The target is a YbjN domain-containing protein from Propionibacterium freudenreichii: MTLPGVTAERMQAAIVQVTEQVPAEVDGGWEVPAESNAVIRFEPPSDNGLLRVAVVSPVKIAQKDYPTVLMVFNEFNMKSTDATLYMTKVPRGTSWNVSADSFIMTADGLDEGQLIAAMRDAVDSLTKVVKMSPKTSAAWARKAD

The starting design is a 63-residue minibinder: DEWEEIIKKFNNSAEPTPEGRPYLQIAKIALKAIRNGKPISKSVKRYFPKVKEFIKKYAAEQR

Predicted starting complex, target first:
Amino acid sequence: MTLPGVTAERMQAAIVQVTEQVPAEVDGGWEVPAESNAVIRFEPPSDNGLLRVAVVSPVKIAQKDYPTVLMVFNEFNMKSTDATLYMTKVPRGTSWNVSADSFIMTADGLDEGQLIAAMRDAVDSLTKVVKMSPKTSAAWARKAD
Amino acid sequence: DEWEEIIKKFNNSAEPTPEGRPYLQIAKIALKAIRNGKPISKSVKRYFPKVKEFIKKYAAEQR
């Protein structure tokens, strides 16, 4: 039995079902707004079947805090299989945005329920992690001192 | 464990690349399954050649 491939049409339908929003097409993928001015991005499966979901938060990390926050993100990333925390440099600035992404394995195909469940889990995990990370990073950095 | 130590070194460097992040995630899924005494899924095993490739590339860049 062969599970169906994940097409662009199935991606769009799943995004609407998971987020209850119509996504905007941006740079070959899809984006929806999230809480706290964050943006959720969905990228179609790559040639080897990896579907990317990412969240970029407007929460900023000052340049002076980057090494400490990187260390805290490394500790989280060593344990988490749900998401990877990372920082994206703000263009033309000295600060960094908190970001996270997660990948869904689609090379063997996914039925509708599997795709919805995987996508919902990814969105929930990424949103939770990005909302928590600034408070956690600051608390961990101060305690590490 | 060789993979865990390499993943730790990768995470301690500058931010992982978008190309490397999925394979590091998959490696951690495999390690978690092993440690919990659970079988590694077919989907995860599919990516082992790519996971090994990126881990080797990272290890070489750290020498």

The target site centers on a strand surface bearing hydrophobic Leu50, Phe103 and Met105 alongside Tyr86 and Asp101. Helical residues, including Met78, and loops carrying Asn48, Thr81 and Asp108 border it. All structures and binding effects here are computed; none are measured. Each mutant edits the current lead, the best binder so far.

## Mutant 1

The edit p.Gln25Phe replaces a helix 2 glutamine that hydrogen-bonds to the backbone of target Thr81 and Phe103. It likely favors complex formation and is carried forward. The ring rests against target Ser102 and Phe103, suggesting that nonpolar packing here outweighs the lost hydrogen bonds.

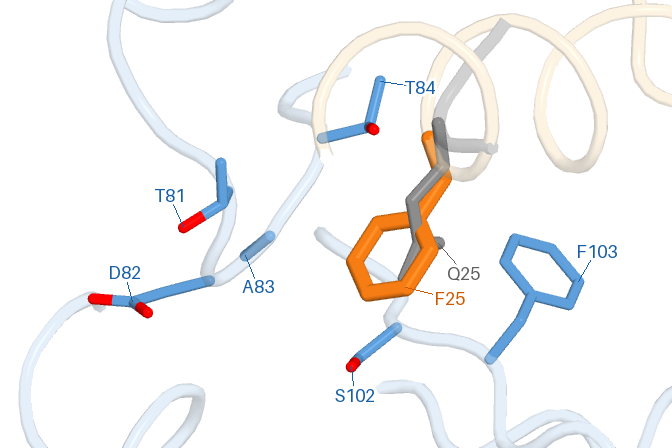
The edit p.Gln25Phe, old side chain gray and new orange, with target residues including Thr81, Ser102 and Phe103 in blue. Here and below, any dashes link polar atoms that lie close in one sampled model; a bond that most other predictions lack is treated as absent in the text.

## Mutant 2

Consider p.Pro22Ala, in helix 2, where proline contacts target Phe103. Predicted affinity is lowered relative to the current lead, which stands. Alanine still reaches Phe103, so the cost may lie in losing proline's backbone constraint.

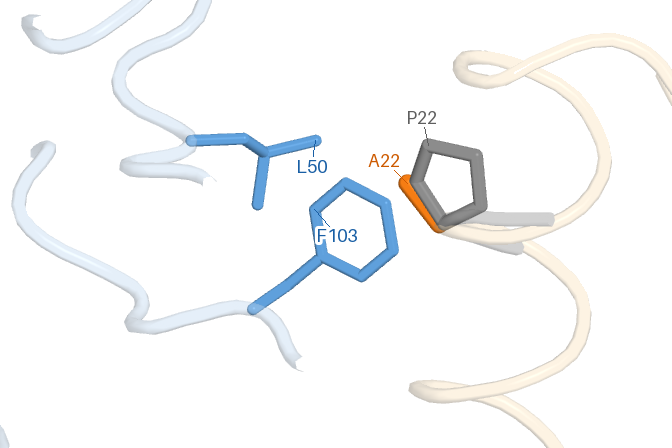
The edit p.Pro22Ala beside target Leu50 and Phe103.

## Mutant 3

The edits p.Ala14Tyr and p.Lys50Glu alter a loop alanine that grazes target Asn74 and a helix 3 lysine without lasting target contact. The predicted binding verdict is neutral, and neither is kept. Tyrosine only brushes target Asn74, and glutamate target Asn48, which probably adds little interface.

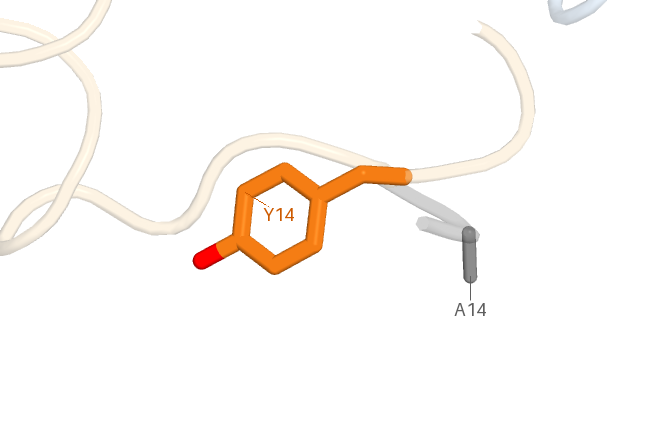
The edit p.Ala14Tyr, with no target residue near enough to draw.

## Mutant 4

Here p.Glu19Met changes a loop residue off the interface, and p.Phe25Gln removes the ring lying against target Ser102 and Phe103. Predicted binding is lower, and both are dropped. Methionine finds no stable partner, while glutamine recovers its hydrogen bonds to the target backbone. Given mutant 1, the lost ring is the likelier cause.

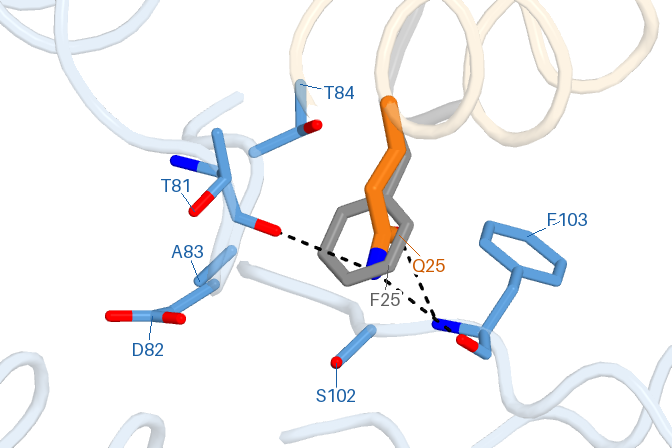
The edit p.Phe25Gln near target Thr81, Ser102 and Phe103.

## Mutant 5

This mutant combines p.Glu15Val and p.Tyr47His. The loop glutamate contacts target Leu70 and hydrogen-bonds to Tyr66 and the Met87 backbone. The helix 3 tyrosine lies against target Asn48, Leu50 and Met105, bonding to the Asn48 backbone. The pair likely disfavors complex formation and is discarded. Valine disengages, and histidine keeps the packing without the hydrogen bond; either loss could be responsible.

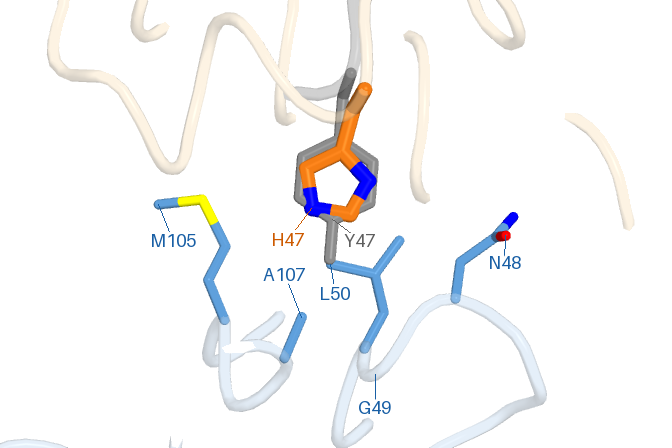
The edit p.Tyr47His with target Asn48, Leu50 and Met105.

## Mutant 6

Consider p.Glu15Gln, at the loop position meeting target Tyr66, Leu70 and Met87, together with p.Lys50Glu at the unengaged helix 3 lysine. Predicted affinity is raised, and both enter the current lead. Glutamine retains the Met87 backbone bond and settles against target Tyr86 and Met87, while the new glutamate hydrogen-bonds to target Asn48. Either may help, but neither edit is isolated.

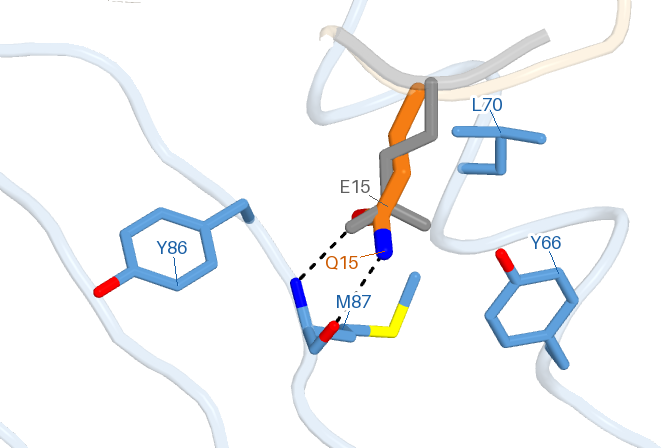
The edit p.Glu15Gln among target Tyr66, Leu70, Tyr86 and Met87.

## Mutant 7

On its own, p.Phe25Gln removes the aromatic contact with target Ser102 and Phe103. The predicted verdict is strongly unfavorable, so phenylalanine stays. Glutamine touches Phe103 and hydrogen-bonds to target Thr84, but a polar bond appears to be a poor substitute for the ring's broad surface.

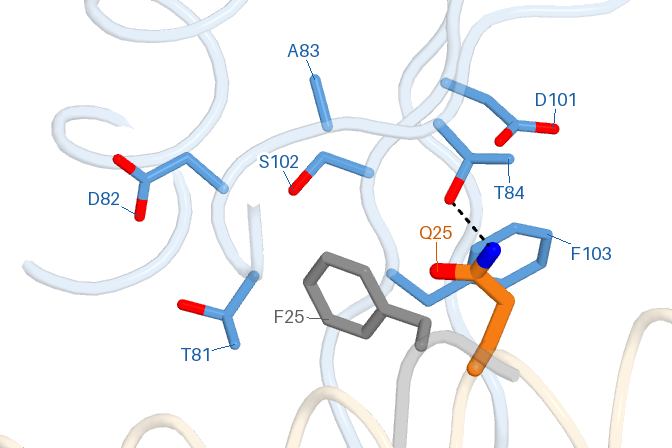
The edit p.Phe25Gln beside target Thr84, Ser102 and Phe103.

## Mutant 8

The edits p.Pro22Ala and p.Phe25Gln replace the proline now contacting target Leu50 and Phe103 and the ring against target Ser102 and Phe103. For this pair, modelled binding is far lower, and neither is retained. Alanine keeps only Phe103, and glutamine bonds to the backbone of target Thr81 and Phe103. Mutant 7 suggests that losing the ring could suffice for a large drop.

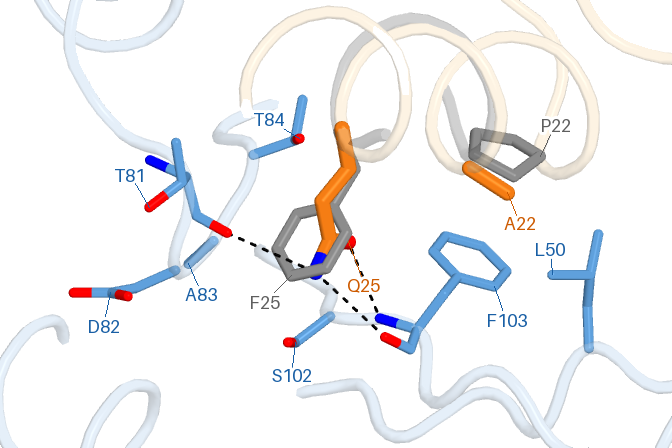
The edits p.Pro22Ala and p.Phe25Gln with target Leu50, Thr81 and Phe103.

## Mutant 9

In helix 2, p.Ile26Leu changes a residue skimming target Leu50 and Met105; in helix 3, p.Lys42Leu changes one grazing target Asp108. Together they likely disfavor complex formation and are dropped. Binder Leu26 packs more fully on Leu50 and Met105, while binder Leu42 has no lasting contact. Losing a positive charge near Asp108 may outweigh that packing, though the effects are not separated.

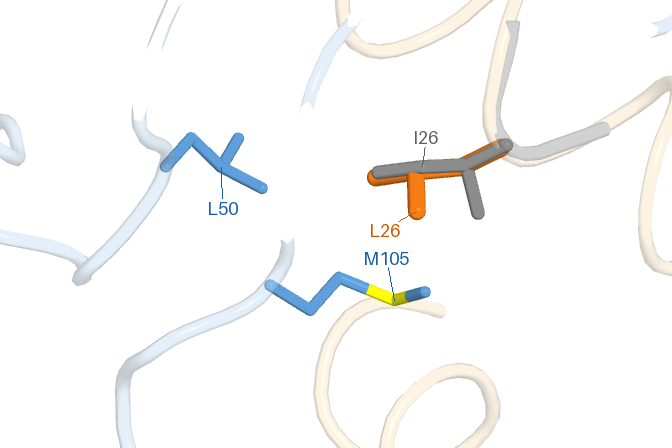
The edit p.Ile26Leu beside target Leu50 and Met105.

## Mutant 10

Consider p.Pro22Ala alone, with proline now touching target Leu50 and Phe103. Predicted affinity is lowered, so proline remains. Alanine loses Leu50, but mutant 2 suffers without having that contact to lose, so backbone constraint may better explain both results.

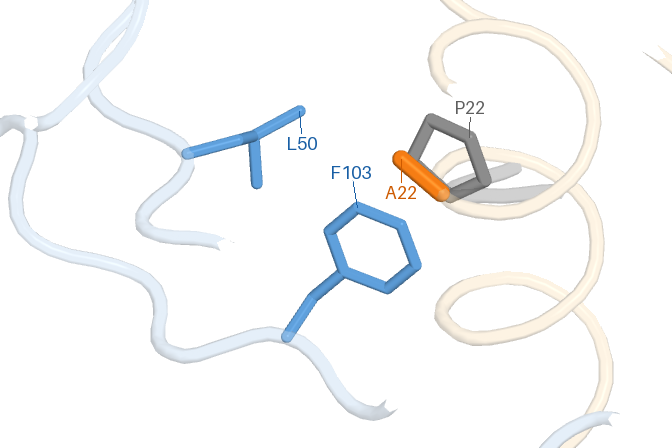
The edit p.Pro22Ala near target Leu50 and Phe103.

## Mutant 11

The edit p.Ala14Leu changes the loop alanine skimming target Leu70 and Asn74. Alongside it, p.Tyr47Gln removes a ring that covers target Asn48, Leu50 and Met105 and bonds to the Asn48 and Gly49 backbone. The computed verdict is unfavorable, and neither is kept. Leucine merely brushes Asn74, and glutamine scarcely reaches Asn48 and Met105. The missing tyrosine contacts are a plausible cause.

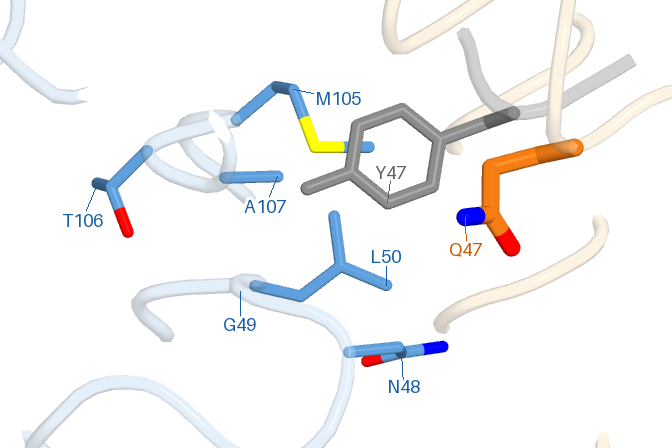
The edit p.Tyr47Gln with target Asn48, Gly49, Leu50 and Met105.

## Mutant 12

The edit p.Gln15Leu replaces the loop amide that contacts target Tyr86 and Met87 and bonds to the Met87 backbone. Predicted binding is much lower, so glutamine stays. Leucine, like valine earlier, makes no sustained contact, suggesting that this position needs a side chain able to hydrogen-bond.

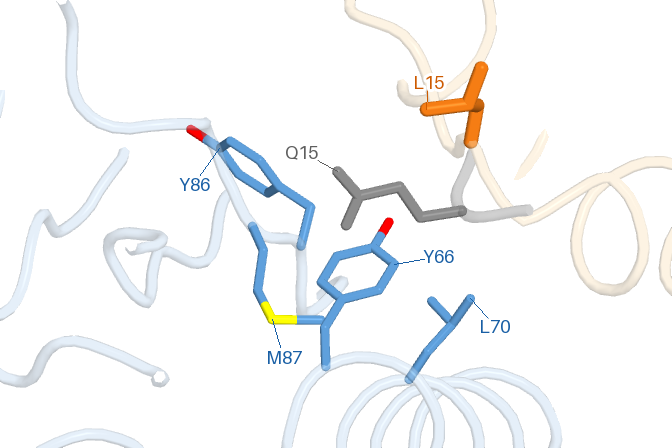
The edit p.Gln15Leu near target Tyr66, Leu70, Tyr86 and Met87.

## Mutant 13

Here p.Asn11Met alters a loop contact with target Met78. It comes with p.Arg21Glu, at a helix 2 arginine that forms a salt bridge with target Asp101 and lies across Thr84, Tyr86 and Phe103, near the like charge of target Arg52. The pair likely disfavors complex formation strongly and is discarded. Methionine keeps Met78, but glutamate only grazes Phe103. The lost salt bridge and packing probably outweigh any relief near Arg52, although methionine may contribute.

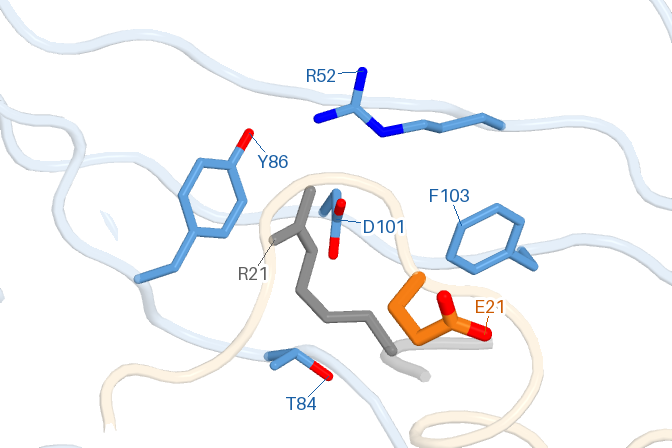
The edit p.Arg21Glu with target Arg52, Tyr86, Asp101 and Phe103.

## Mutant 14

Consider p.Lys8Arg, at a helix 1 contact with target Met78, plus p.Tyr47Trp, at the tyrosine engaging target Asn48, Gly49, Leu50 and Met105. Predicted affinity is sharply lowered, and the current lead stands. Arginine hardly reaches Met78. Tryptophan retains packing with Asn48 and Leu50 but loses Met105 and the backbone bonds. The larger ring may fit poorly, though neither edit is tested alone.

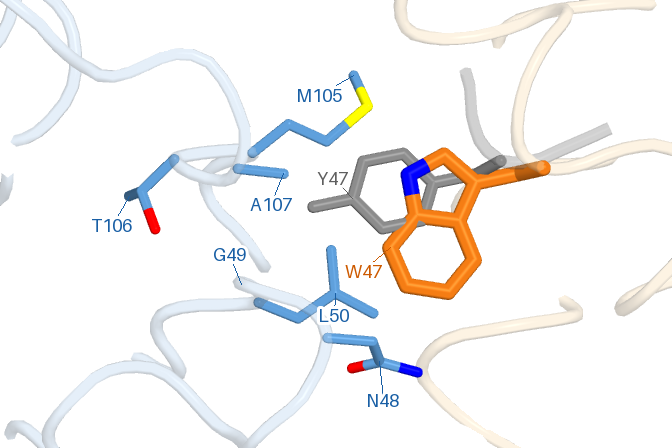
The edit p.Tyr47Trp beside target Asn48, Gly49, Leu50 and Met105.

## Mutant 15

The edit p.Asn11Asp puts a charge on the loop residue touching target Met78. The predicted verdict is unfavorable, so asparagine stays. Aspartate still meets Met78, and the contacts do not explain the decline; partly burying a charge may be costly.

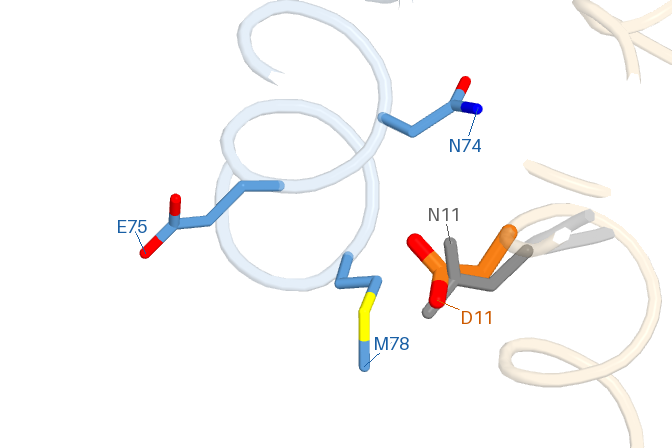
The edit p.Asn11Asp near target Asn74, Glu75 and Met78.

## Mutant 16

The edits p.Lys9Val, in helix 1, and p.Val51Ile, in helix 3, change residues without persistent target contact. For this pair, predicted binding is higher, and both are kept. Neither new residue engages the target, but binder Leu24, Phe25 and Ile26 gain contacts with target Met78, Ala83 and Leu50, respectively. A shift in the binder's helices could be responsible.

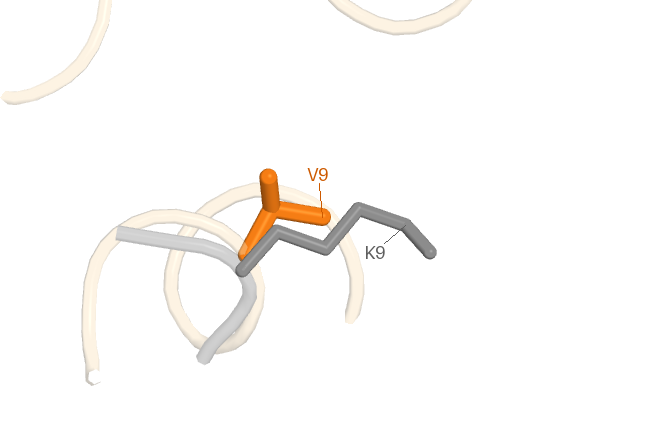
The edit p.Lys9Val, with no target residue near enough to draw.

## The resulting design

The best design overall carries p.Lys9Val, p.Glu15Gln, p.Gln25Phe, p.Lys50Glu and p.Val51Ile. It is predicted to bind far better than the start, with a confidently modelled interface.

Its sequence is: DEWEEIIKVFNNSAQPTPEGRPYLFIAKIALKAIRNGKPISKSVKRYFPEIKEFIKKYAAEQR

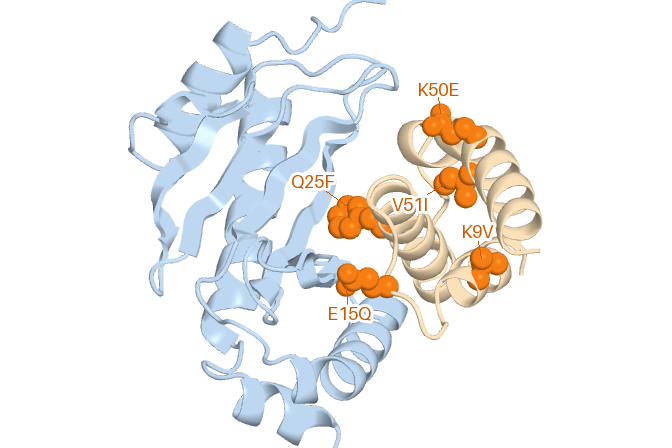
The final complex, target pale blue and binder pale orange, with side chains that differ from the start as orange spheres.

## What the target wants

The predictions favor a nonpolar center, with binder Phe25 against target Ser102 and Phe103, and binder Pro22 against target Leu50 and Phe103. Beside it, they favor a hydrogen-bonding side chain such as binder Gln15 near the target Met87 backbone. Paired edits also support binder Arg21 opposite target Asp101, and binder Tyr47, which combines packing on target Leu50 and Met105 with a bond to the Asn48 backbone. Binder Val9, Glu50 and Ile51 accompany predicted gains, but their individual value is unresolved.

The predictions argue against glutamine at binder position 25, alanine at 22, aliphatic residues at 15 and aspartate at 11. With less certainty, they also discourage reversing the charge at 21 or replacing the tyrosine at 47 with histidine, glutamine or tryptophan.